Engineer: A lone tryptophan marks the site on our target, a KTSC domain-containing protein from Actinomycetota. The target sequence is MEQVVDLATRKSGSIAVALVWDRSDETLRVFAYDGLTGEEIVVPVSGEEAAEVYRHPFAYTARSVKSNHSAGN

The starting nanobody is EVQLVESGGGVVQPGGSLRLSCAASGFTISSYPMYWYRQAAGIERELIAAILAGDFAAYVDSVKGRFTISRDNSENTMYLQMNSLRAEDTGLYYCARARRRGSPGVGIRKSIDSWGQGTLVTVSS

The two are predicted to dock like this:
Amino acid sequence: MEQVVDLATRKSGSIAVALVWDRSDETLRVFAYDGLTGEEIVVPVSGEEAAEVYRHPFAYTARSVKSNHSAGN
Amino acid sequence: EVQLVESGGGVVQPGGSLRLSCAASGFTISSYPMYWYRQAAGIERELIAAILAGDFAAYVDSVKGRFTISRDNSENTMYLQMNSLRAEDTGLYYCARARRRGSPGVGIRKSIDSWGQGTLVTVSS
């Protein structure tokens, strides 16, 4: 069973953030999207660091496993 | 010695409420990721709620809006307030502590180093 569960979500202006639990391996990831720039990131997190990364996702862009981001507008 | 002791389980009618407690000893509860799991008969324990750094609360969809996880650091106790209970909420409820300094690639279940004994919740008319 390959289910991805949103444990928390928020939206503020153009920024959308989700803390996501992958049931298949029980890992956590923070997804973030900036609708103005098109930047997307996916940051794997431990339970200890999840809240910090969820609150400030774009401070952790260097840790993103998503290799692509939009060219901007 | 690290110990987690759940209490507050019982029998309740559908639509009712219960508040579960998880009293912690041997560590400071606010310093660790903490979780509630439940186990219905014949299935594995499943994560239902998390309370993370800064009292950040997170939930699986099946309990969002009905359950509230919290902790009281002065009492070193975590809580699960359960409202609008349904028959499918019946099960054994466990609190769990995850180790600190976990790796992002290690799943929540594998990061847990302490479990409580469980407290039984039965939702029945």
């Amino acid at each position: 069973m390959e289910q991805v569960v949103d444990l928390a979500t928020r939206k503020s202006g153009s920024i959308a953030v989700a803390l996501v639990w992958d049931r298949s391996d029980e890992t956590l990831r923070v997804f973030a999207y900036d609708g103005l720039t098109g930047e997307e990131i996916v940051v794997p997190v431990s339970g200890e660091e999840a809240a910090e990364v969820y609150r400030h996702p774009f401070a952790y862009t260097a840790r993103s496993v998503k290799s692509n981001h939009s060219a901007g507008n | 010695e690290v110990q987690l002791v759940e209490s507050g389980g019982g029998v309740v009618q559908p639509g009712g409420s219960l508040r579960l407690s998880c009293a912690a000893s041997g560590f400071t509860i606010s310093s660790y990721p903490m979780y509630w799991y439940r186990q219905a008969a014949g299935i594995e324990r499943e994560l239902i709620a998390a309370i993370l750094a800064g009292d950040f609360a997170a939930y699986v969809d099946s309990v969002k809006g009905r359950f509230t996880i919290s902790r009281d650091n002065s009492e070193n106790t975590m809580y699960l307030q359960m409202n609008s209970l349904r028959a499918e909420d019946t099960g054994l409820y466990y609190c769990a502590r995850a180790r600190r300094r976990g790796s992002p690639g290690v799943g929540i279940r594998k990061s847990i180093d302490s479990w409580g004994q469980g407290t039984l919740v039965t939702v029945s008319s």

How do they meet?

Analyst: Numbering sequentially along each chain, target Trp21 lies against binder Leu47, Val60 and Ile108. The binder's CDR2 covers target Leu7, Ala8, Leu19, Ala51 and Tyr54, while CDR3 hydrogen-bonds to target Glu26 and Glu48. Every structure and effect here comes from a computed assessment of the interface, not from measurement.

Engineer: How would you describe the impact of p.Tyr59Leu/p.Pro104Ala?

Analyst: Negative, the prediction says. In the parent, our best design so far, Tyr59 pairs backbones with target Leu7, and Pro104 rests on target Pro44 and Val45. The variant has no reliable placement, so neither mutation can be singled out.

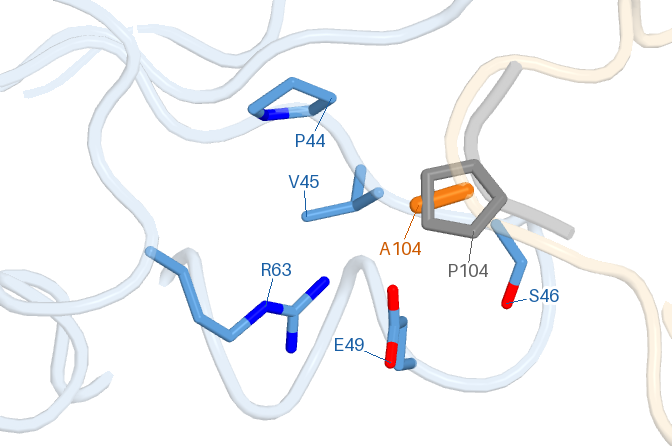
The p.Pro104Ala site, with the old side chain gray, the new one orange, and target residues including Pro44 and Val45 blue. Each close-up shows one of several predicted models, with close polar atoms joined by dashes; the text follows the consensus of the predictions, so the two can differ.

Engineer: Give a verdict on p.Pro104Gly/p.Ile108Leu: tighter, looser or the same?

Analyst: Much looser, as modelled. Glycine removes the proline ring, and leucine reshapes the side chain lying on target Trp21 and Leu28. A floppier CDR3 may fit poorly, but the new pose is too uncertain to tell.

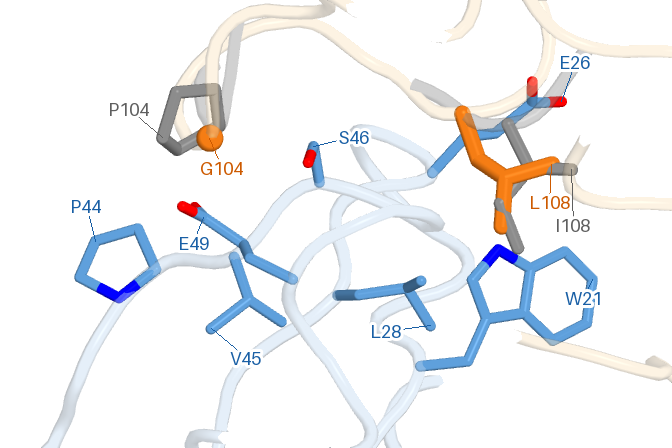
The p.Pro104Gly/p.Ile108Leu sites with target Trp21, Leu28, Pro44 and Val45.

Engineer: What verdict would you give p.Leu52His/p.Tyr59Arg?

Analyst: Strongly unfavourable; predicted binding goes down. Binder Leu52 grazes target Leu19, Gly47, Ala50 and Ala51, a nonpolar patch that may suit histidine poorly. However, position 59 also gains a charge, and no dependable pose separates the effects.

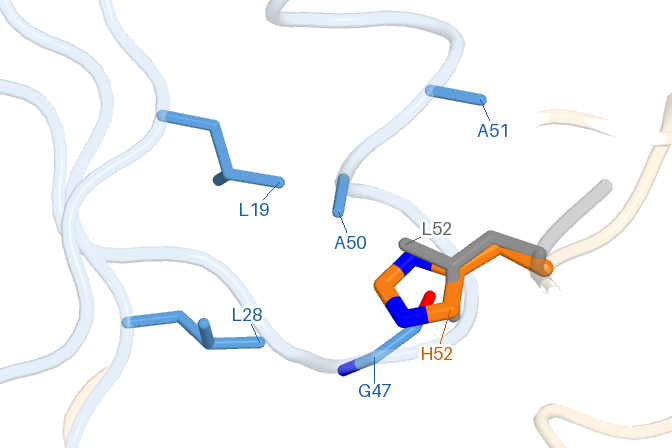
The p.Leu52His site with target Leu19, Gly47, Ala50 and Ala51.

Engineer: Is p.Gly102Ala a gain or a loss?

Analyst: Seemingly a large gain in predicted binding, and it becomes the parent. This CDR3 glycine brushes target Ser46 and Glu48, and alanine brushes only Ser46, so those contacts don't explain it. Replacing glycine may steady the loop.

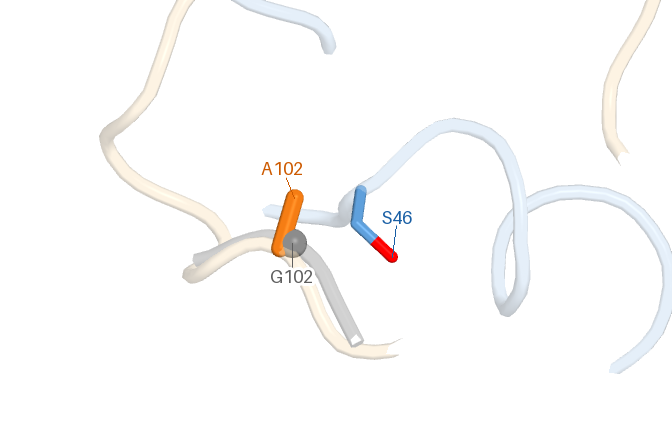
The p.Gly102Ala site with target Ser46.

Engineer: What's the likely effect of p.Phe56Ile/p.Ala102Thr?

Analyst: A large loss is expected. In CDR2, Phe56 spans target Ala8, Leu19, Ala51 and Tyr54. Isoleucine meets only the target helix, at Ala51, Tyr54 and Arg55, and binder Leu52 loses the hold it has on target Gly47 in the parent. Threonine still skims target Ser46, so I suspect the missing ring, though it isn't tested alone.

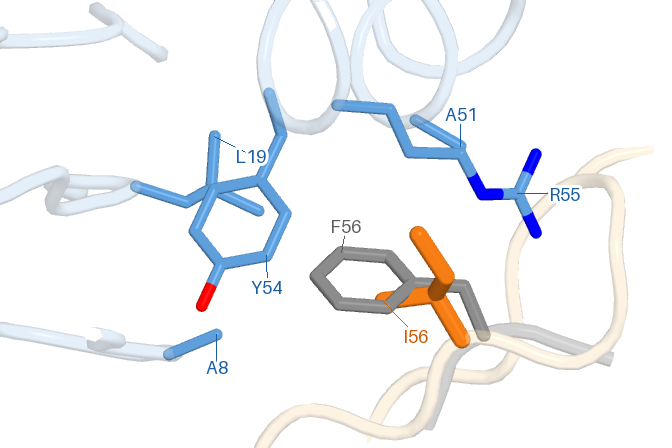
The p.Phe56Ile site with target Ala8, Leu19, Ala51, Tyr54 and Arg55.

Engineer: What impact does p.Arg109Phe have?

Analyst: Very negative, by the prediction. Binder Arg109 makes a backbone hydrogen bond with target Glu26, whereas the variant finds no convincing pose. A positive side chain plausibly suits that acidic neighbour better than a nonpolar ring.

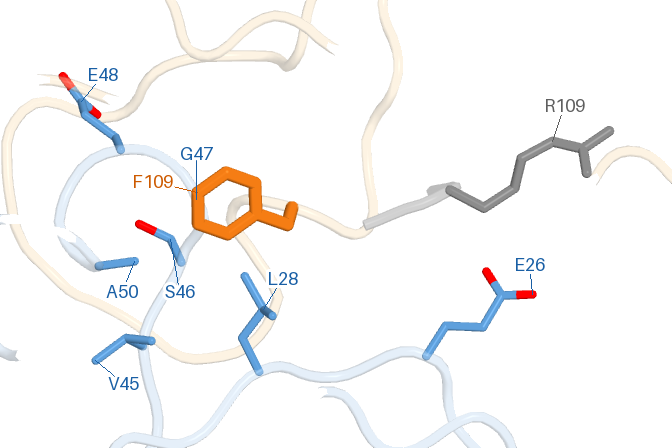
The p.Arg109Phe variant laid onto the parent's pose, with target Glu26, Leu28 and Val45 to Glu48.

Engineer: Tighter, looser or the same for p.Arg101Asp/p.Ile108Asn?

Analyst: Far looser, as computed. Arg101's backbone hydrogen bond with target Glu48 goes, and aspartate makes no lasting contact, perhaps through charge repulsion. Asn108 keeps the backbone pairing with target Glu26 but lies on Trp21 instead of Leu28. The binder's framework suffers too: Val60 leaves target Trp21, and Lys64 loses its bond to the backbone of target Asp6.

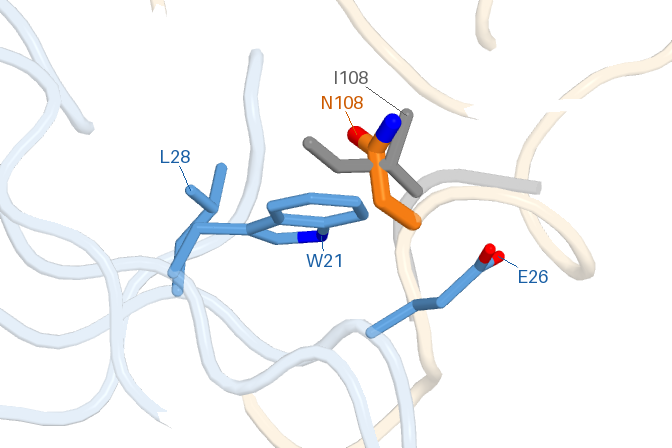
The p.Ile108Asn site with target Trp21, Glu26 and Leu28.

Engineer: Your verdict on p.Leu52His/p.Phe56Lys?

Analyst: Unfavourable; modelled binding falls sharply. The parent's Leu52 sits on target Gly47, while Phe56 bridges the target's strands and helix. Polar replacements probably suit that greasy surface badly, although the variant cannot be placed with confidence.

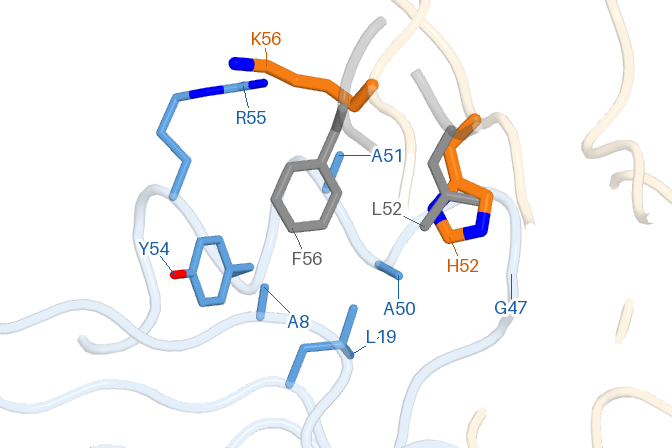
The p.Leu52His/p.Phe56Lys sites with target Leu19, Gly47, Ala51 and Tyr54.

Engineer: Would you call p.Ile108Val a gain or a loss?

Analyst: A predicted gain, and it is carried forward. Like isoleucine, valine pairs backbones with target Glu26 and leans on Leu28, so the contacts offer no explanation. The smaller beta-branched side chain may simply fit more easily.

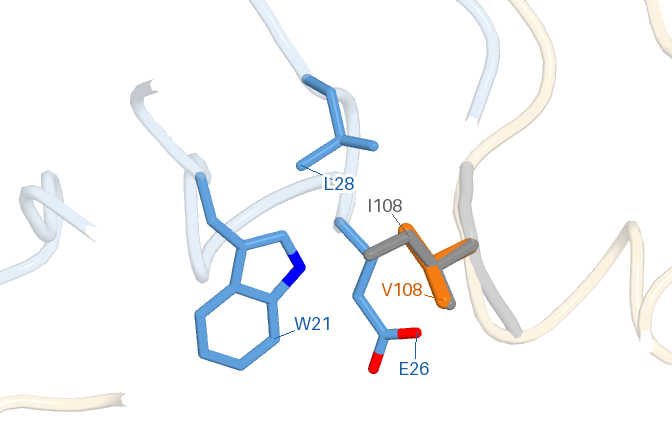
The p.Ile108Val site with target Trp21, Glu26 and Leu28.

Engineer: What should we expect from p.Leu52Tyr/p.Gly105Ser?

Analyst: Likely a gain in modelled binding, and both mutations join the parent. Where leucine rests on target Gly47, tyrosine also covers Leu19 and Ala50. Binder position 105 only grazes target Thr27 before and after, and a salt bridge from binder Glu46 to target Arg23 is lost. The ring may fill the nonpolar patch better, but serine could contribute too.

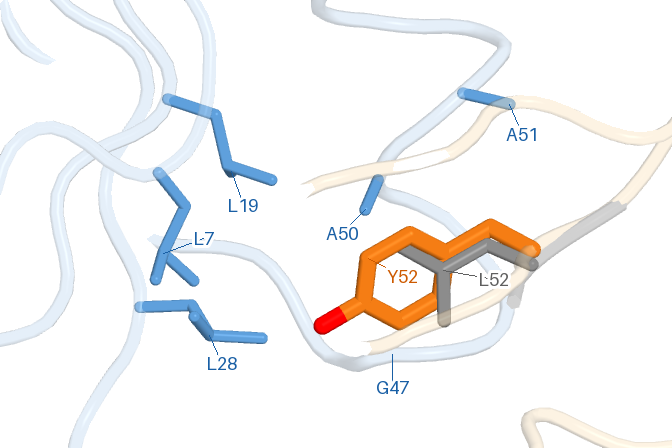
The p.Leu52Tyr site with target Leu19, Gly47 and Ala50.

Engineer: How would you describe the impact of p.Lys110Arg?

Analyst: Negligible, as predicted, so the parent stays. Lysine hardly reaches target Glu26, and arginine holds no stable contact. The swap preserves charge at the edge of the interface, which may be why it matters little.

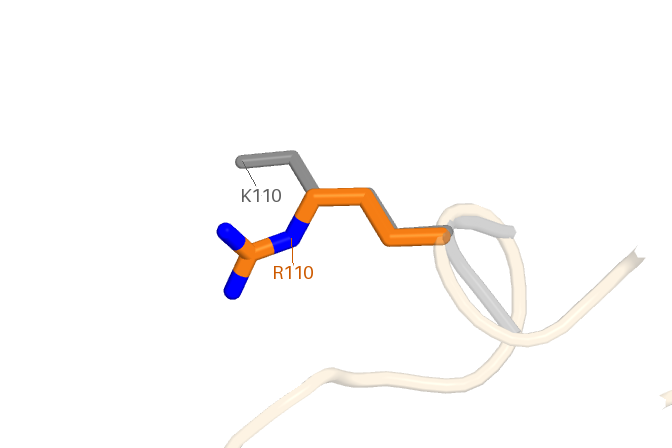
The p.Lys110Arg site, with no target residue near enough to draw.

Engineer: Is p.Ser103Gln/p.Arg109Gln tighter, looser or the same?

Analyst: Much looser, in the prediction. Position 103 loses its faint touch on target Ser46. Arg109 both hydrogen-bonds to target Glu26 and lies against it, while glutamine merely brushes it. That again suggests a role for arginine, without isolating it.

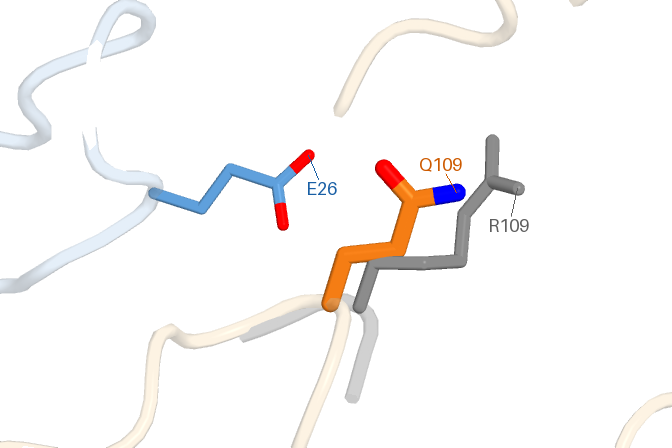
The p.Arg109Gln site with target Glu26.

Engineer: What verdict does p.Ala102Val get?

Analyst: Neutral; computed binding is about flat, and alanine stays. Either side chain just skims target Ser46, consistent with this position shaping the loop more than gripping the target.

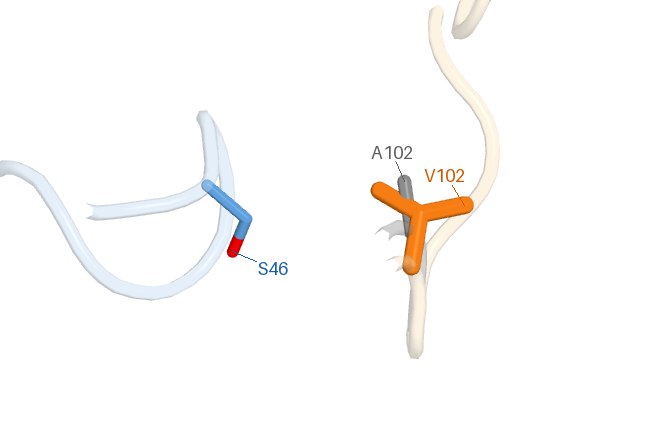
The p.Ala102Val site with target Ser46.

Engineer: Gain or loss for p.Tyr35Ile?

Analyst: Seemingly a heavy loss in predicted binding. This CDR1 tyrosine only lightly meets target Leu28 and Gly47, and isoleucine keeps no consistent contact. That hardly explains so large a drop; the ring may support neighbouring binder loops.

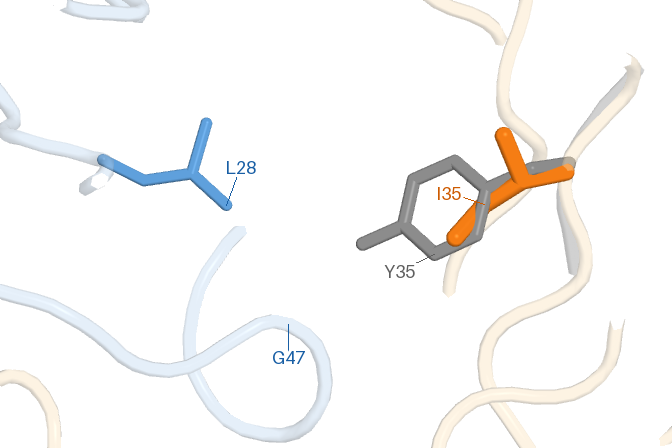
The p.Tyr35Ile site with target Leu28 and Gly47.

Engineer: What's the likely effect of p.Arg100Asn/p.Arg109Tyr?

Analyst: A large loss is predicted. The parent sets Arg100 against target Glu48 and Arg109 against target Glu26. Removing both charges presumably weakens the attraction, though there is no trustworthy pose to inspect.

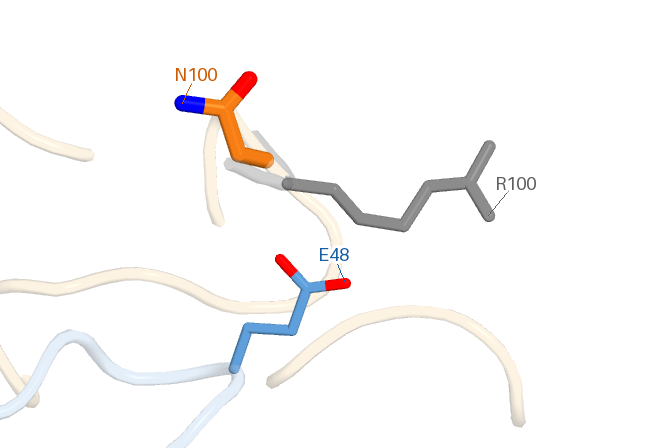
The p.Arg100Asn site laid onto the parent's pose, with target Glu48.

Engineer: And the impact of p.Tyr35Ser/p.Phe56Asn?

Analyst: Strongly negative, as modelled. Small polar groups replace the ring near target Leu28 and the ring covering target Leu19 and Tyr54. Lost hydrophobic packing is a reasonable guess, but the variant's placement is unresolved.

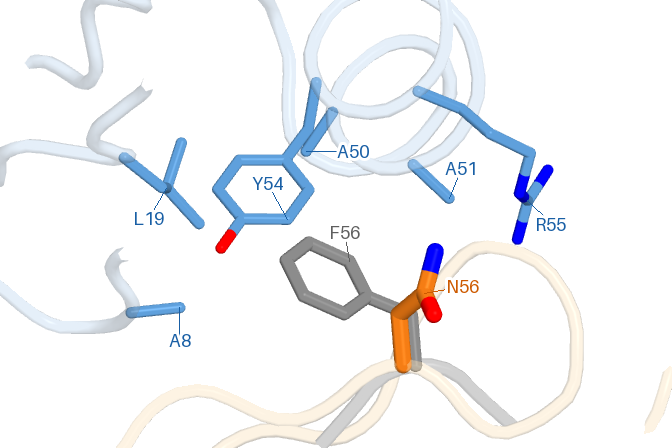
The p.Phe56Asn site laid onto the parent's pose, with target Ala8, Leu19, Ala51 and Tyr54.

Engineer: Give a verdict on p.Tyr59Phe: tighter, looser or the same?

Analyst: About the same predicted binding, so tyrosine stays. Both residues pair with target Leu7 through the backbone, a bond that needs no side-chain hydroxyl. Binder Lys64 also settles against Leu7, without evident benefit.

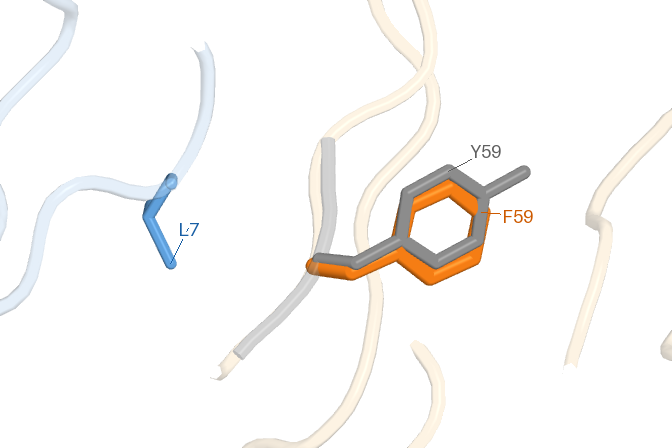
The p.Tyr59Phe site with target Leu7.

Engineer: Which design comes out best overall?

Analyst: The one carrying p.Leu52Tyr/p.Gly102Ala/p.Gly105Ser/p.Ile108Val, with a confidently modelled interface and far better predicted binding than the start. Its sequence is EVQLVESGGGVVQPGGSLRLSCAASGFTISSYPMYWYRQAAGIERELIAAIYAGDFAAYVDSVKGRFTISRDNSENTMYLQMNSLRAEDTGLYYCARARRRASPSVGVRKSIDSWGQGTLVTVSS

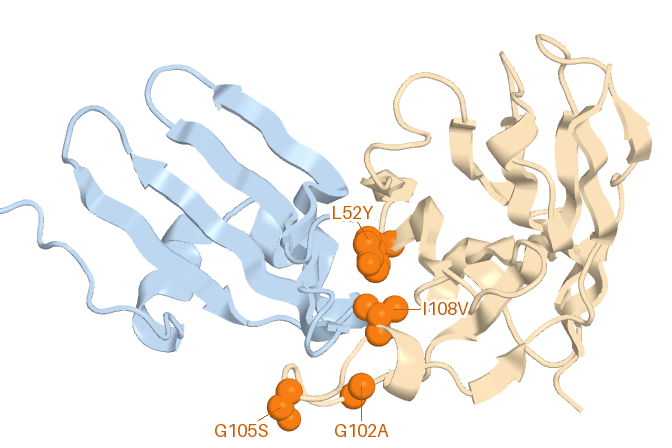
The whole final complex, with the target pale blue, the binder pale orange and side chains that differ from the start as orange spheres.

Engineer: So what does this target want from a binder?

Analyst: The predictions favour aromatic rings over its nonpolar patch: binder Phe56 across target Ala8, Leu19, Ala51 and Tyr54, and Tyr52, tested only alongside Ser105, over target Leu19, Gly47 and Ala50. They also favour arginines near its glutamates, most clearly Arg109 at target Glu26, with weaker evidence for Arg100 and Arg101 at target Glu48.

Elsewhere in CDR3, they prefer valine to isoleucine at 108, against target Leu28, and alanine or valine at 102. Binder position 59 pairs backbones with target Leu7 and takes tyrosine or phenylalanine. They argue against glycine at 102 and against losing Tyr35, however light its contacts look. From paired mutations only, they also discourage replacing Pro104, putting histidine at 52 or aspartate at 101, and giving up the ring at 56.